# Replacing antibody residues at an acyl carrier protein interface

A serine at the start of a helix distinguished this site on a bacterial acyl carrier protein, a family whose Asp-Ser motif normally carries the phosphopantetheine arm. The binder was an antibody Fv. All structures and binding outcomes here were computed, and none was measured.

Target: MTLQDVLKEAFNMKDSEYTDAQSLMQLEDWDSMNHMVFITQLEEVFGVELSGDEIISLETIGDVKKLLDRKGKTEKI

Starting antibody: VH: QVQLVQSGAEVRKPGASVKVSCKASGDTYSNDYISWVRQAPGQGLEWMGGIRLSSGTANYAQAFQGRVTITANESTSTAYMELSSLRSEDTAIYYCARSYGKGGPFAYWGAGTLVTVSS VL: DIQMTQSPSTLSASIGDRVTITCRASEGIFYFLAWYQQKPGKAPKLLIYKASVLWSGAPSRFSGSGSGTDFTLTISSLQPDDFATYYCQQHFKLPPTFGGGTKLEIK

Co-folded model of the target and the binder:
């Protein structure tokens, strides 16, 4: 699964919304519960563990990409 | 500057309906979520429902289901809240509030609309 | 619905005091907790979101802490402008719910 696939599954994101500036909270189906599910799926798909501070820092799709890049996980983006 | 401008104060009799408007201006984004939060005299804050401006999809608190209708006009960046079958207990200040996500956090608030329900 | 219990309901304090207000959720809400300040006749203003992140323009003497069920708002040195009512609010589940409020009064 790619990052785009994970976002589509978690938030019912449209292809046109897959941009670095897109706020996660402004996706149509976003809620706080599916946000925490998204975090779990992100960790599983990319083989990473996120700290509390890292989780809180995620505002946009670009933030997610930067976090994954810092963890050396760019292939599935 | 983000501003939420609400319609003026209303007086109604029990059993009537009221419709309050909330126009977003300034740095307005079509993906914003607009909520309605009321505050009765001397009481706390109660979320009634909200709407995503871009889709027109509304969510309602169960306590208001069947009495409240929330709508939006995306082209004018305006949300509306209509409360029917009014009771004296519905006398309150009705705020609109803006957030990115459903139900908060509410970064921007309107000044409030006083709705008075009296015989 | 998630119940939010604030304490105390009323707090009397002097200028310069350190003030602490607490908020407890009836179930876990992670960090999806906001704090608002409201003055009489005015709409609430956002102070803190994500439990601990200061909202743009809020004074740095305000801080928030906590996660899960127990949250705290702290004013490090009380100023005259801080006499108001404070509300916590969860937005983890719909409907979002508010605490009953804490009225902070001059001693």
């Amino acid at each position: 699964m790619t990052l785009q696939d994970v976002l589509k599954e978690a938030f019912n994101m449209k292809d046109s919304e897959y941009t670095d500036a897109q706020s996660l909270m402004q996706l149509e189906d976003w809620d706080s519960m599916n946000h925490m599910v998204f975090i779990t799926q992100l960790e599983e798909v990319f083989g990473v563990e996120l700290s509390g501070d890292e989780i809180i820092s995620l505002e946009t799709i670009g933030d997610v990409k930067k976090l994954l890049d810092r963890k050396g996980k760019t292939e599935k983006i | 500057q983000v501003q939420l401008v609400q319609s003026g104060a209303e007086v109604r009799k029990p059993g009537a309906s009221v419709k309050v408007s909330c126009k977003a201006s300034g740095d307005t984004y079509s993906n914003d979520y607009i909520s309605w939060v009321r505050q009765a005299p001397g009481q706390g804050l109660e979320w009634m429902g909200g709407i995503r401006l871009s889709s027109g999809t509304a969510n309602y608190a169960q306590a208001f289901q069947g009495r409240v209708t929330i709508t939006a006009n995306e082209s004018t960046s305006t949300a509306y809240m209509e409360l029917s079958s009014l009771r004296s207990e519905d006398t309150a200040i009705y705020y609109c509030a803006r957030s990115y996500g459903k139900g908060g956090p509410f970064a921007y608030w309107g000044a409030g609309t006083l709705v008075t329900v009296s015989s | 619905d998630i119940q939010m219990t604030q304490s105390p309901s009323t707090l009397s304090a002097s200028i310069g005091d350190r003030v602490t207000i607490t908020c407890r959720a009836s179930e876990g809400i992670f960090y999806f907790l906001a704090w608002y300040q409201q003055k009489p006749g005015k709409a609430p203003k956002l102070l803190i979101y994500k439990a601990s992140v200061l909202w743009s323009g809020a004074p740095s003497r305000f801080s928030g802490s906590g996660s899960g069920t127990d949250f705290t708002l702290t004013i490090s040195s009380l100023q005259p402008d801080d006499f108001a009512t404070y509300y916590c609010q969860q937005h983890f589940k719909l409907p979002p719910t508010f605490g009953g409020g804490t009225k902070l009064e001059i001693k």

H: and L: mark the antibody's heavy and light chains, each numbered sequentially, and unprefixed residues belong to the target. Each mutant was made from and compared with the current lead, initially the starting antibody.

## H:D32Y + L:Y31D

The short version for H:D32Y + L:Y31D was much worse predicted binding. H:Asp32 in CDR-H1 had hydrogen-bonded to Gln26, and L:Tyr31 in CDR-L1 had rested against Ile55 and Ile56. The mutant could not be placed reliably. A charge beside the isoleucines was plausibly unfavorable, but either replacement could have been responsible.

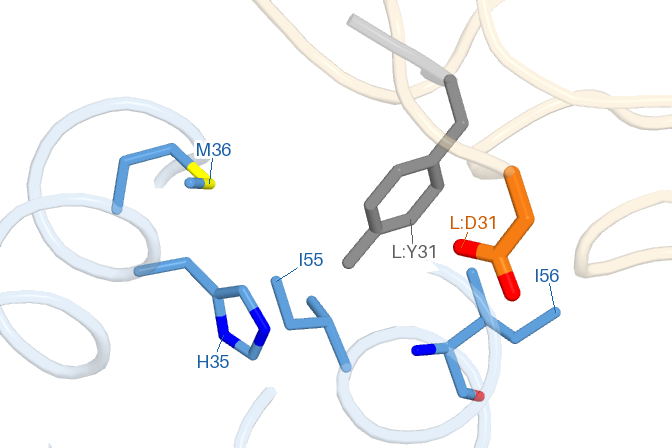
L:Y31D is shown with His35, Met36, Ile55 and Ile56, with the old side chain gray, the new one orange and target residues blue. In every panel, a dashed line is a polar contact in that particular model; only those that persist from model to model count as bonds in the text.

## L:Y31S

For L:Y31S, the predicted verdict was a severely impaired binder. No dependable pose emerged. Serine is small and polar, so it probably could not cover Ile55 and Ile56 as the ring had.

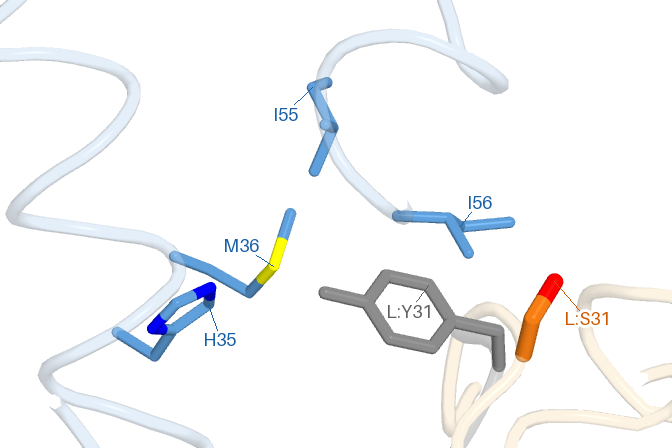
L:Y31S is overlaid on the earlier pose beside His35, Met36, Ile55 and Ile56.

## H:G101D

With H:G101D, modelled binding improved greatly, and this mutant became the current lead. The CDR-H3 glycine had only grazed Met25 and Trp30. Aspartate lay against Trp30, Asp31 and Ser32, hydrogen-bonding to the serine's side chain and backbone. Carboxylates suit the exposed amides at a helix start, which may have outweighed repulsion from Asp31.

The pose also shifted. H:Tyr100 traded Gln26 for Trp30, while H:Arg52 bonded to the Glu28 backbone and the L:Phe92 backbone to Ser32. H:Ser55 lost its bond to Glu28, and L:Lys50 its packing against Ile56.

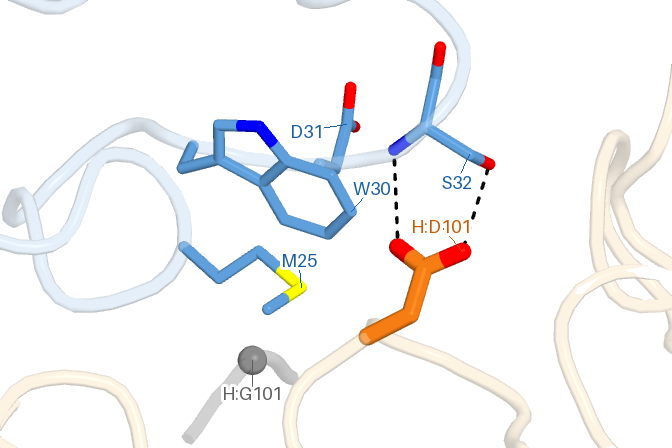
H:G101D is shown with Met25, Trp30, Asp31 and Ser32.

## H:Y29F + L:Y31F

The H:Y29F + L:Y31F mutant was classed as sharply reducing predicted affinity. H:Tyr29 in CDR-H1 had touched Gln26, while L:Tyr31 had hydrogen-bonded to His35 besides covering the isoleucines. With both hydroxyls removed, the pose became uncertain. Losing the His35 bond was a possible cause, though neither replacement was tested alone.

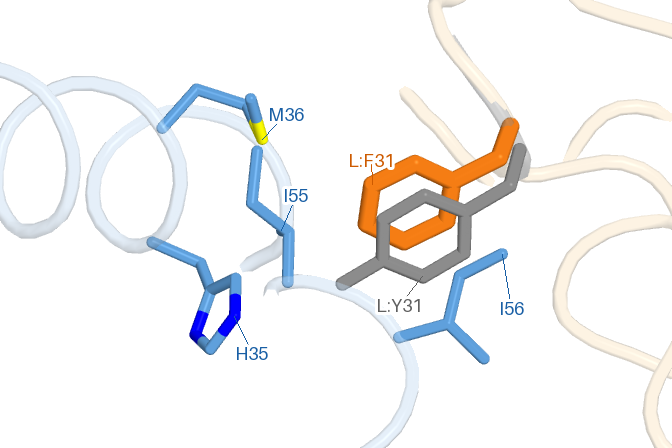
L:Y31F is shown with His35, Met36, Ile55 and Ile56.

## H:D101E + L:F92L

Modelled next was H:D101E + L:F92L, which appeared to impair binding severely. H:Asp101 had bonded to Ser32, and L:Phe92 in CDR-L3 had lain against Ser32, Met33 and Met36. The new contacts could not be trusted. Glutamate may have overreached the serine, or leucine may have covered the methionines poorly.

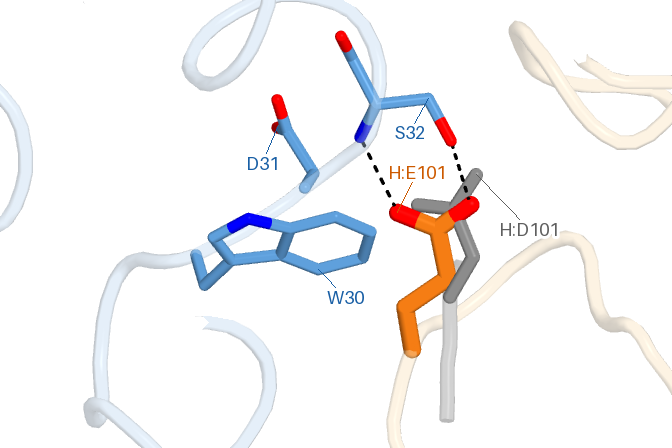
H:D101E is shown with Trp30, Asp31 and Ser32.

## H:D101L

As modelled, H:D101L appeared to leave the antibody far worse at binding. It had no reliable pose. Leucine removed the like charge near Asp31 but also the group that bonded to Ser32, suggesting those bonds were worth more than the repulsion cost.

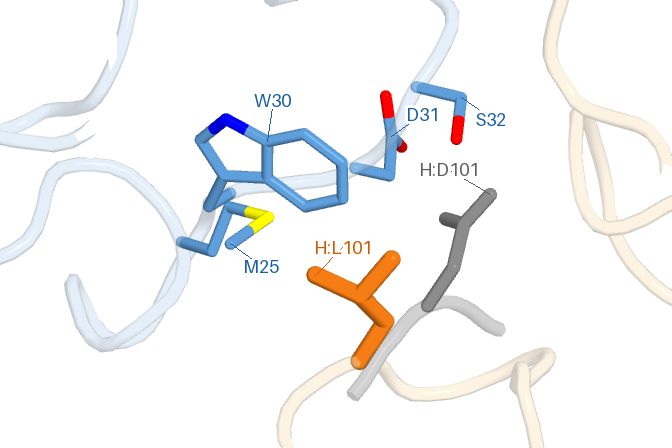
H:D101L is shown with Met25, Trp30, Asp31 and Ser32.

## H:R52M

In short, H:R52M was predicted to worsen binding. H:Arg52 in CDR-H2 had lain along Glu28 and hydrogen-bonded to its backbone, whereas methionine hardly reached it. A neutral side chain without a donor presumably offered this acidic loop little.

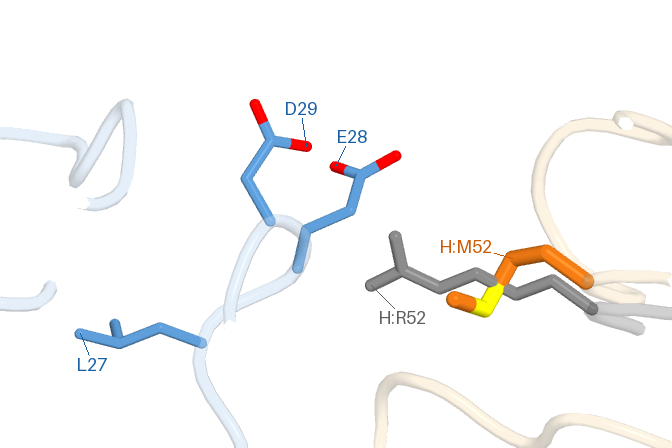
H:R52M is shown with Leu27, Glu28 and Asp29.

## H:D101G + H:G104S

The computed verdict on H:D101G + H:G104S was a greatly impaired binder. Restoring glycine removed the aspartate's bonds to Ser32 and left only a faint touch on Met25. H:Ser104 in CDR-H3 brushed Met25 and Trp30, where glycine had made no steady contact.

As the pose shifted, H:Tyr100 returned from Trp30 to Gln26, and L:Phe92 lost its Ser32 bond and Met36 contact. A new bond from L:Tyr49 to Glu59 apparently could not compensate. Given the earlier H:G101D result, losing aspartate was the likely main cause.

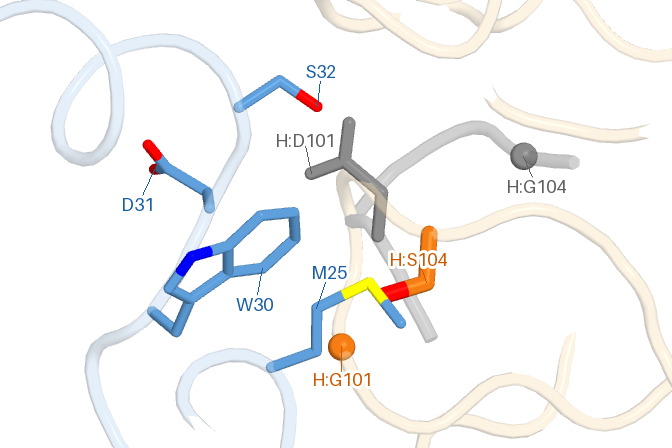
H:D101G + H:G104S is shown with Met25, Trp30, Asp31 and Ser32.

## H:Y100L + L:F92V

With H:Y100L + L:F92V, predicted binding deteriorated steeply against the current lead. H:Tyr100 in CDR-H3 had covered Met25 and Trp30, and L:Phe92 had covered Ser32, Met33 and Met36. No convincing arrangement was found. Smaller aliphatic groups may have left gaps, but their separate effects were unknown.

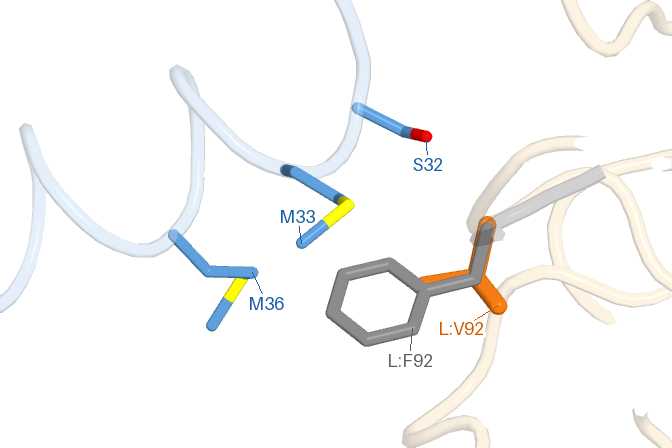
L:F92V is overlaid on the earlier pose beside Ser32, Met33 and Met36.

## H:N31R + H:Y33F

The H:N31R + H:Y33F mutant was classed as enhancing predicted affinity, and both replacements joined H:G101D in the current lead. In CDR-H1, H:Asn31 had hydrogen-bonded to the Trp30 backbone. Arginine bonded to the backbones of Met25, Leu27 and Trp30 while lying against Gln26 and Glu28. Its reach and multiple donors probably suited these carbonyls.

H:Ser54 also gained a bond to Glu28. H:Tyr33 had grazed Trp30, while phenylalanine made no lasting contact. The contacts pointed toward arginine, although this pair could not isolate its contribution.

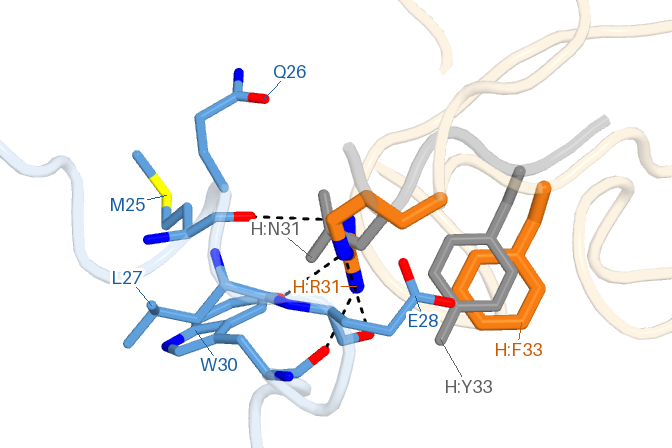
H:N31R + H:Y33F is shown with Met25, Gln26, Leu27, Glu28 and Trp30.

## H:R31L

When modelled, H:R31L appeared to weaken binding greatly. Leucine kept only the Gln26 contact, and its inability to bond to the target backbone probably explained much of the loss. The H:Ser54 bond to Glu28 and the H:Lys102 contact with Met33 also disappeared.

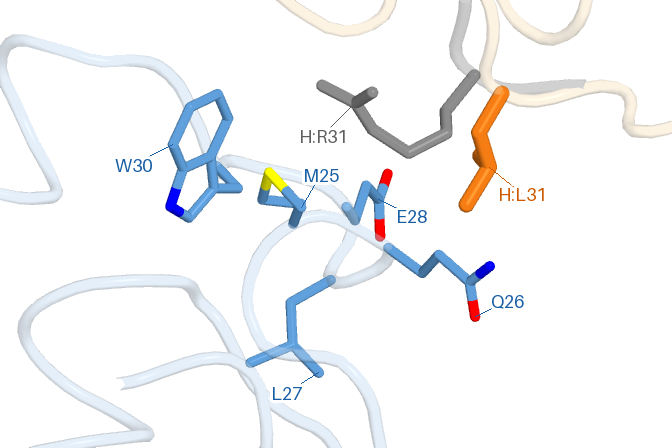
H:R31L is shown with Met25, Gln26, Leu27, Glu28 and Trp30.

## H:R31H

As modelled, H:R31H appeared to leave the antibody worse at binding. Histidine likewise touched only Gln26, and H:Ser54 again lost Glu28. Polarity alone seemed insufficient without arginine's length and charge.

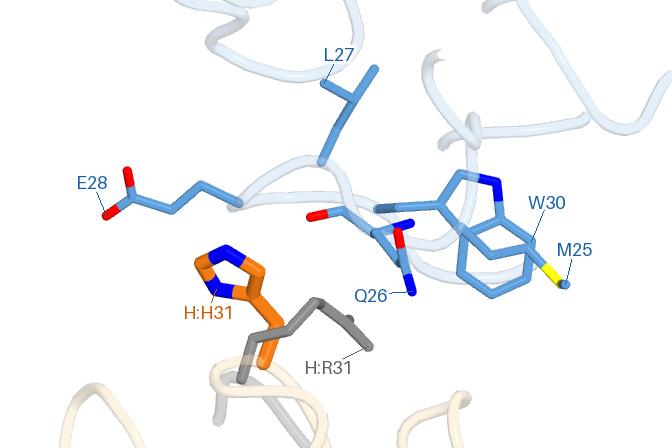
H:R31H is shown with Met25, Gln26, Leu27, Glu28 and Trp30.

## H:R31Q + L:K50M

In short, H:R31Q + L:K50M was predicted to give far weaker binding. The pair removed the backbone-binding arginine and the CDR-L2 lysine that had formed a salt bridge with Glu59. The mutant's placement was uncertain, and either loss could have mattered.

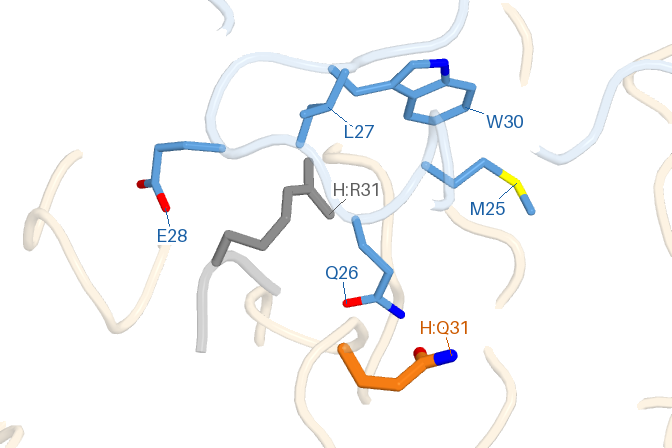
H:R31Q is overlaid on the earlier pose beside Met25, Gln26, Leu27, Glu28 and Trp30.

## H:Y100F + H:D101Y

For H:Y100F + H:D101Y, the predicted verdict was a much poorer binder. H:Phe100 only skimmed Met25 and Gln26, where tyrosine had pressed against Met25 and Trp30. H:Tyr101 touched Trp30 but lacked aspartate's bonds to Ser32.

H:Arg31 gave up Leu27, Glu28 and Trp30 for a Glu17 salt bridge and a bond to the Gln26 backbone, and H:Asp32 also bonded to Gln26. Together, the replacements seemed to disturb a neighboring loop as well as their own.

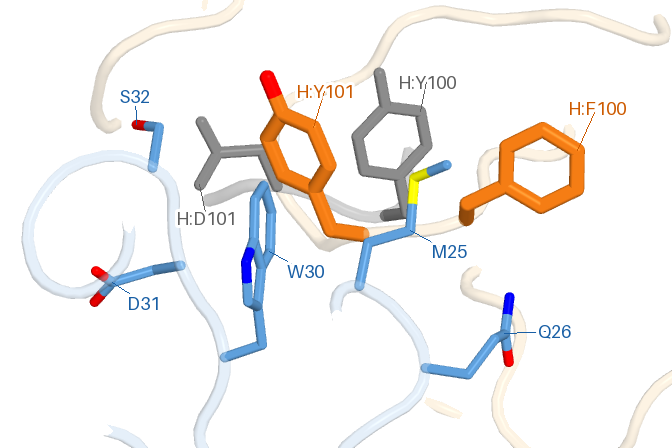
H:Y100F + H:D101Y is shown with Met25, Gln26, Trp30, Asp31 and Ser32.

## L:K50L + L:F92L

With L:K50L + L:F92L, computed binding fell far below that of the current lead. The charge facing Glu59 and the ring against Met33 and Met36 were both gone, and no trustworthy pose remained to show which mattered more.

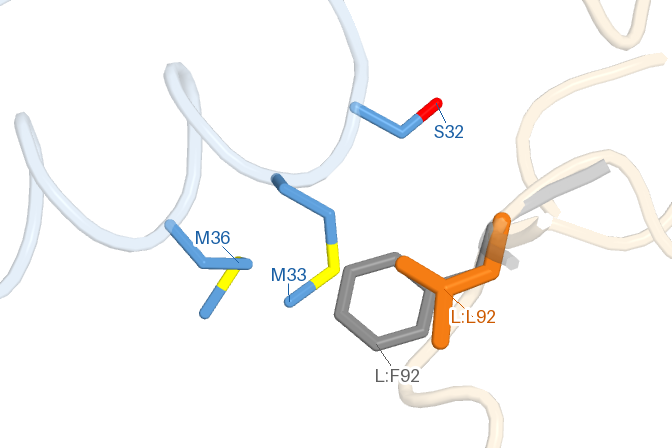
L:F92L is shown with Ser32, Met33 and Met36.

## The resulting design

The best design carried H:N31R + H:Y33F + H:G101D. Its interface was modelled with confidence, and it was predicted to bind far better than the starting antibody.

Final antibody: VH: QVQLVQSGAEVRKPGASVKVSCKASGDTYSRDFISWVRQAPGQGLEWMGGIRLSSGTANYAQAFQGRVTITANESTSTAYMELSSLRSEDTAIYYCARSYDKGGPFAYWGAGTLVTVSS VL: DIQMTQSPSTLSASIGDRVTITCRASEGIFYFLAWYQQKPGKAPKLLIYKASVLWSGAPSRFSGSGSGTDFTLTISSLQPDDFATYYCQQHFKLPPTFGGGTKLEIK

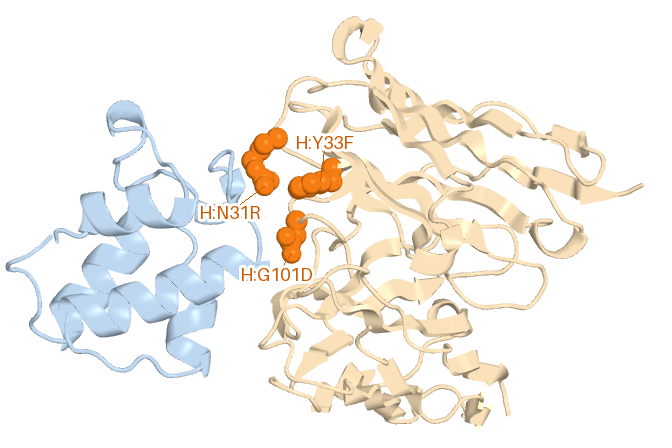
The final complex is shown with the target pale blue, the antibody pale orange and the replaced side chains as orange spheres.

## What this target wants from a binder

The predictions favored a short carboxylate, H:Asp101, at Ser32, which also bonded to H:Lys102 and the backbones of L:His91 and L:Phe92. Along the stretch from Met25 to Trp30, they favored the long, positively charged donors H:Arg31 and H:Arg52. Over Ile55 and Ile56 they favored the ring of L:Tyr31, with its hydroxyl reaching His35.

They also supported keeping aromatic H:Tyr100 against Met25 and Trp30, aromatic L:Phe92 against Met33 and Met36, and positive L:Lys50 opposite Glu59, though these were changed only in pairs. The models argued against trading hydrogen-bonding side chains for hydrophobic ones, and against shrinking the rings that covered the target's nonpolar patches.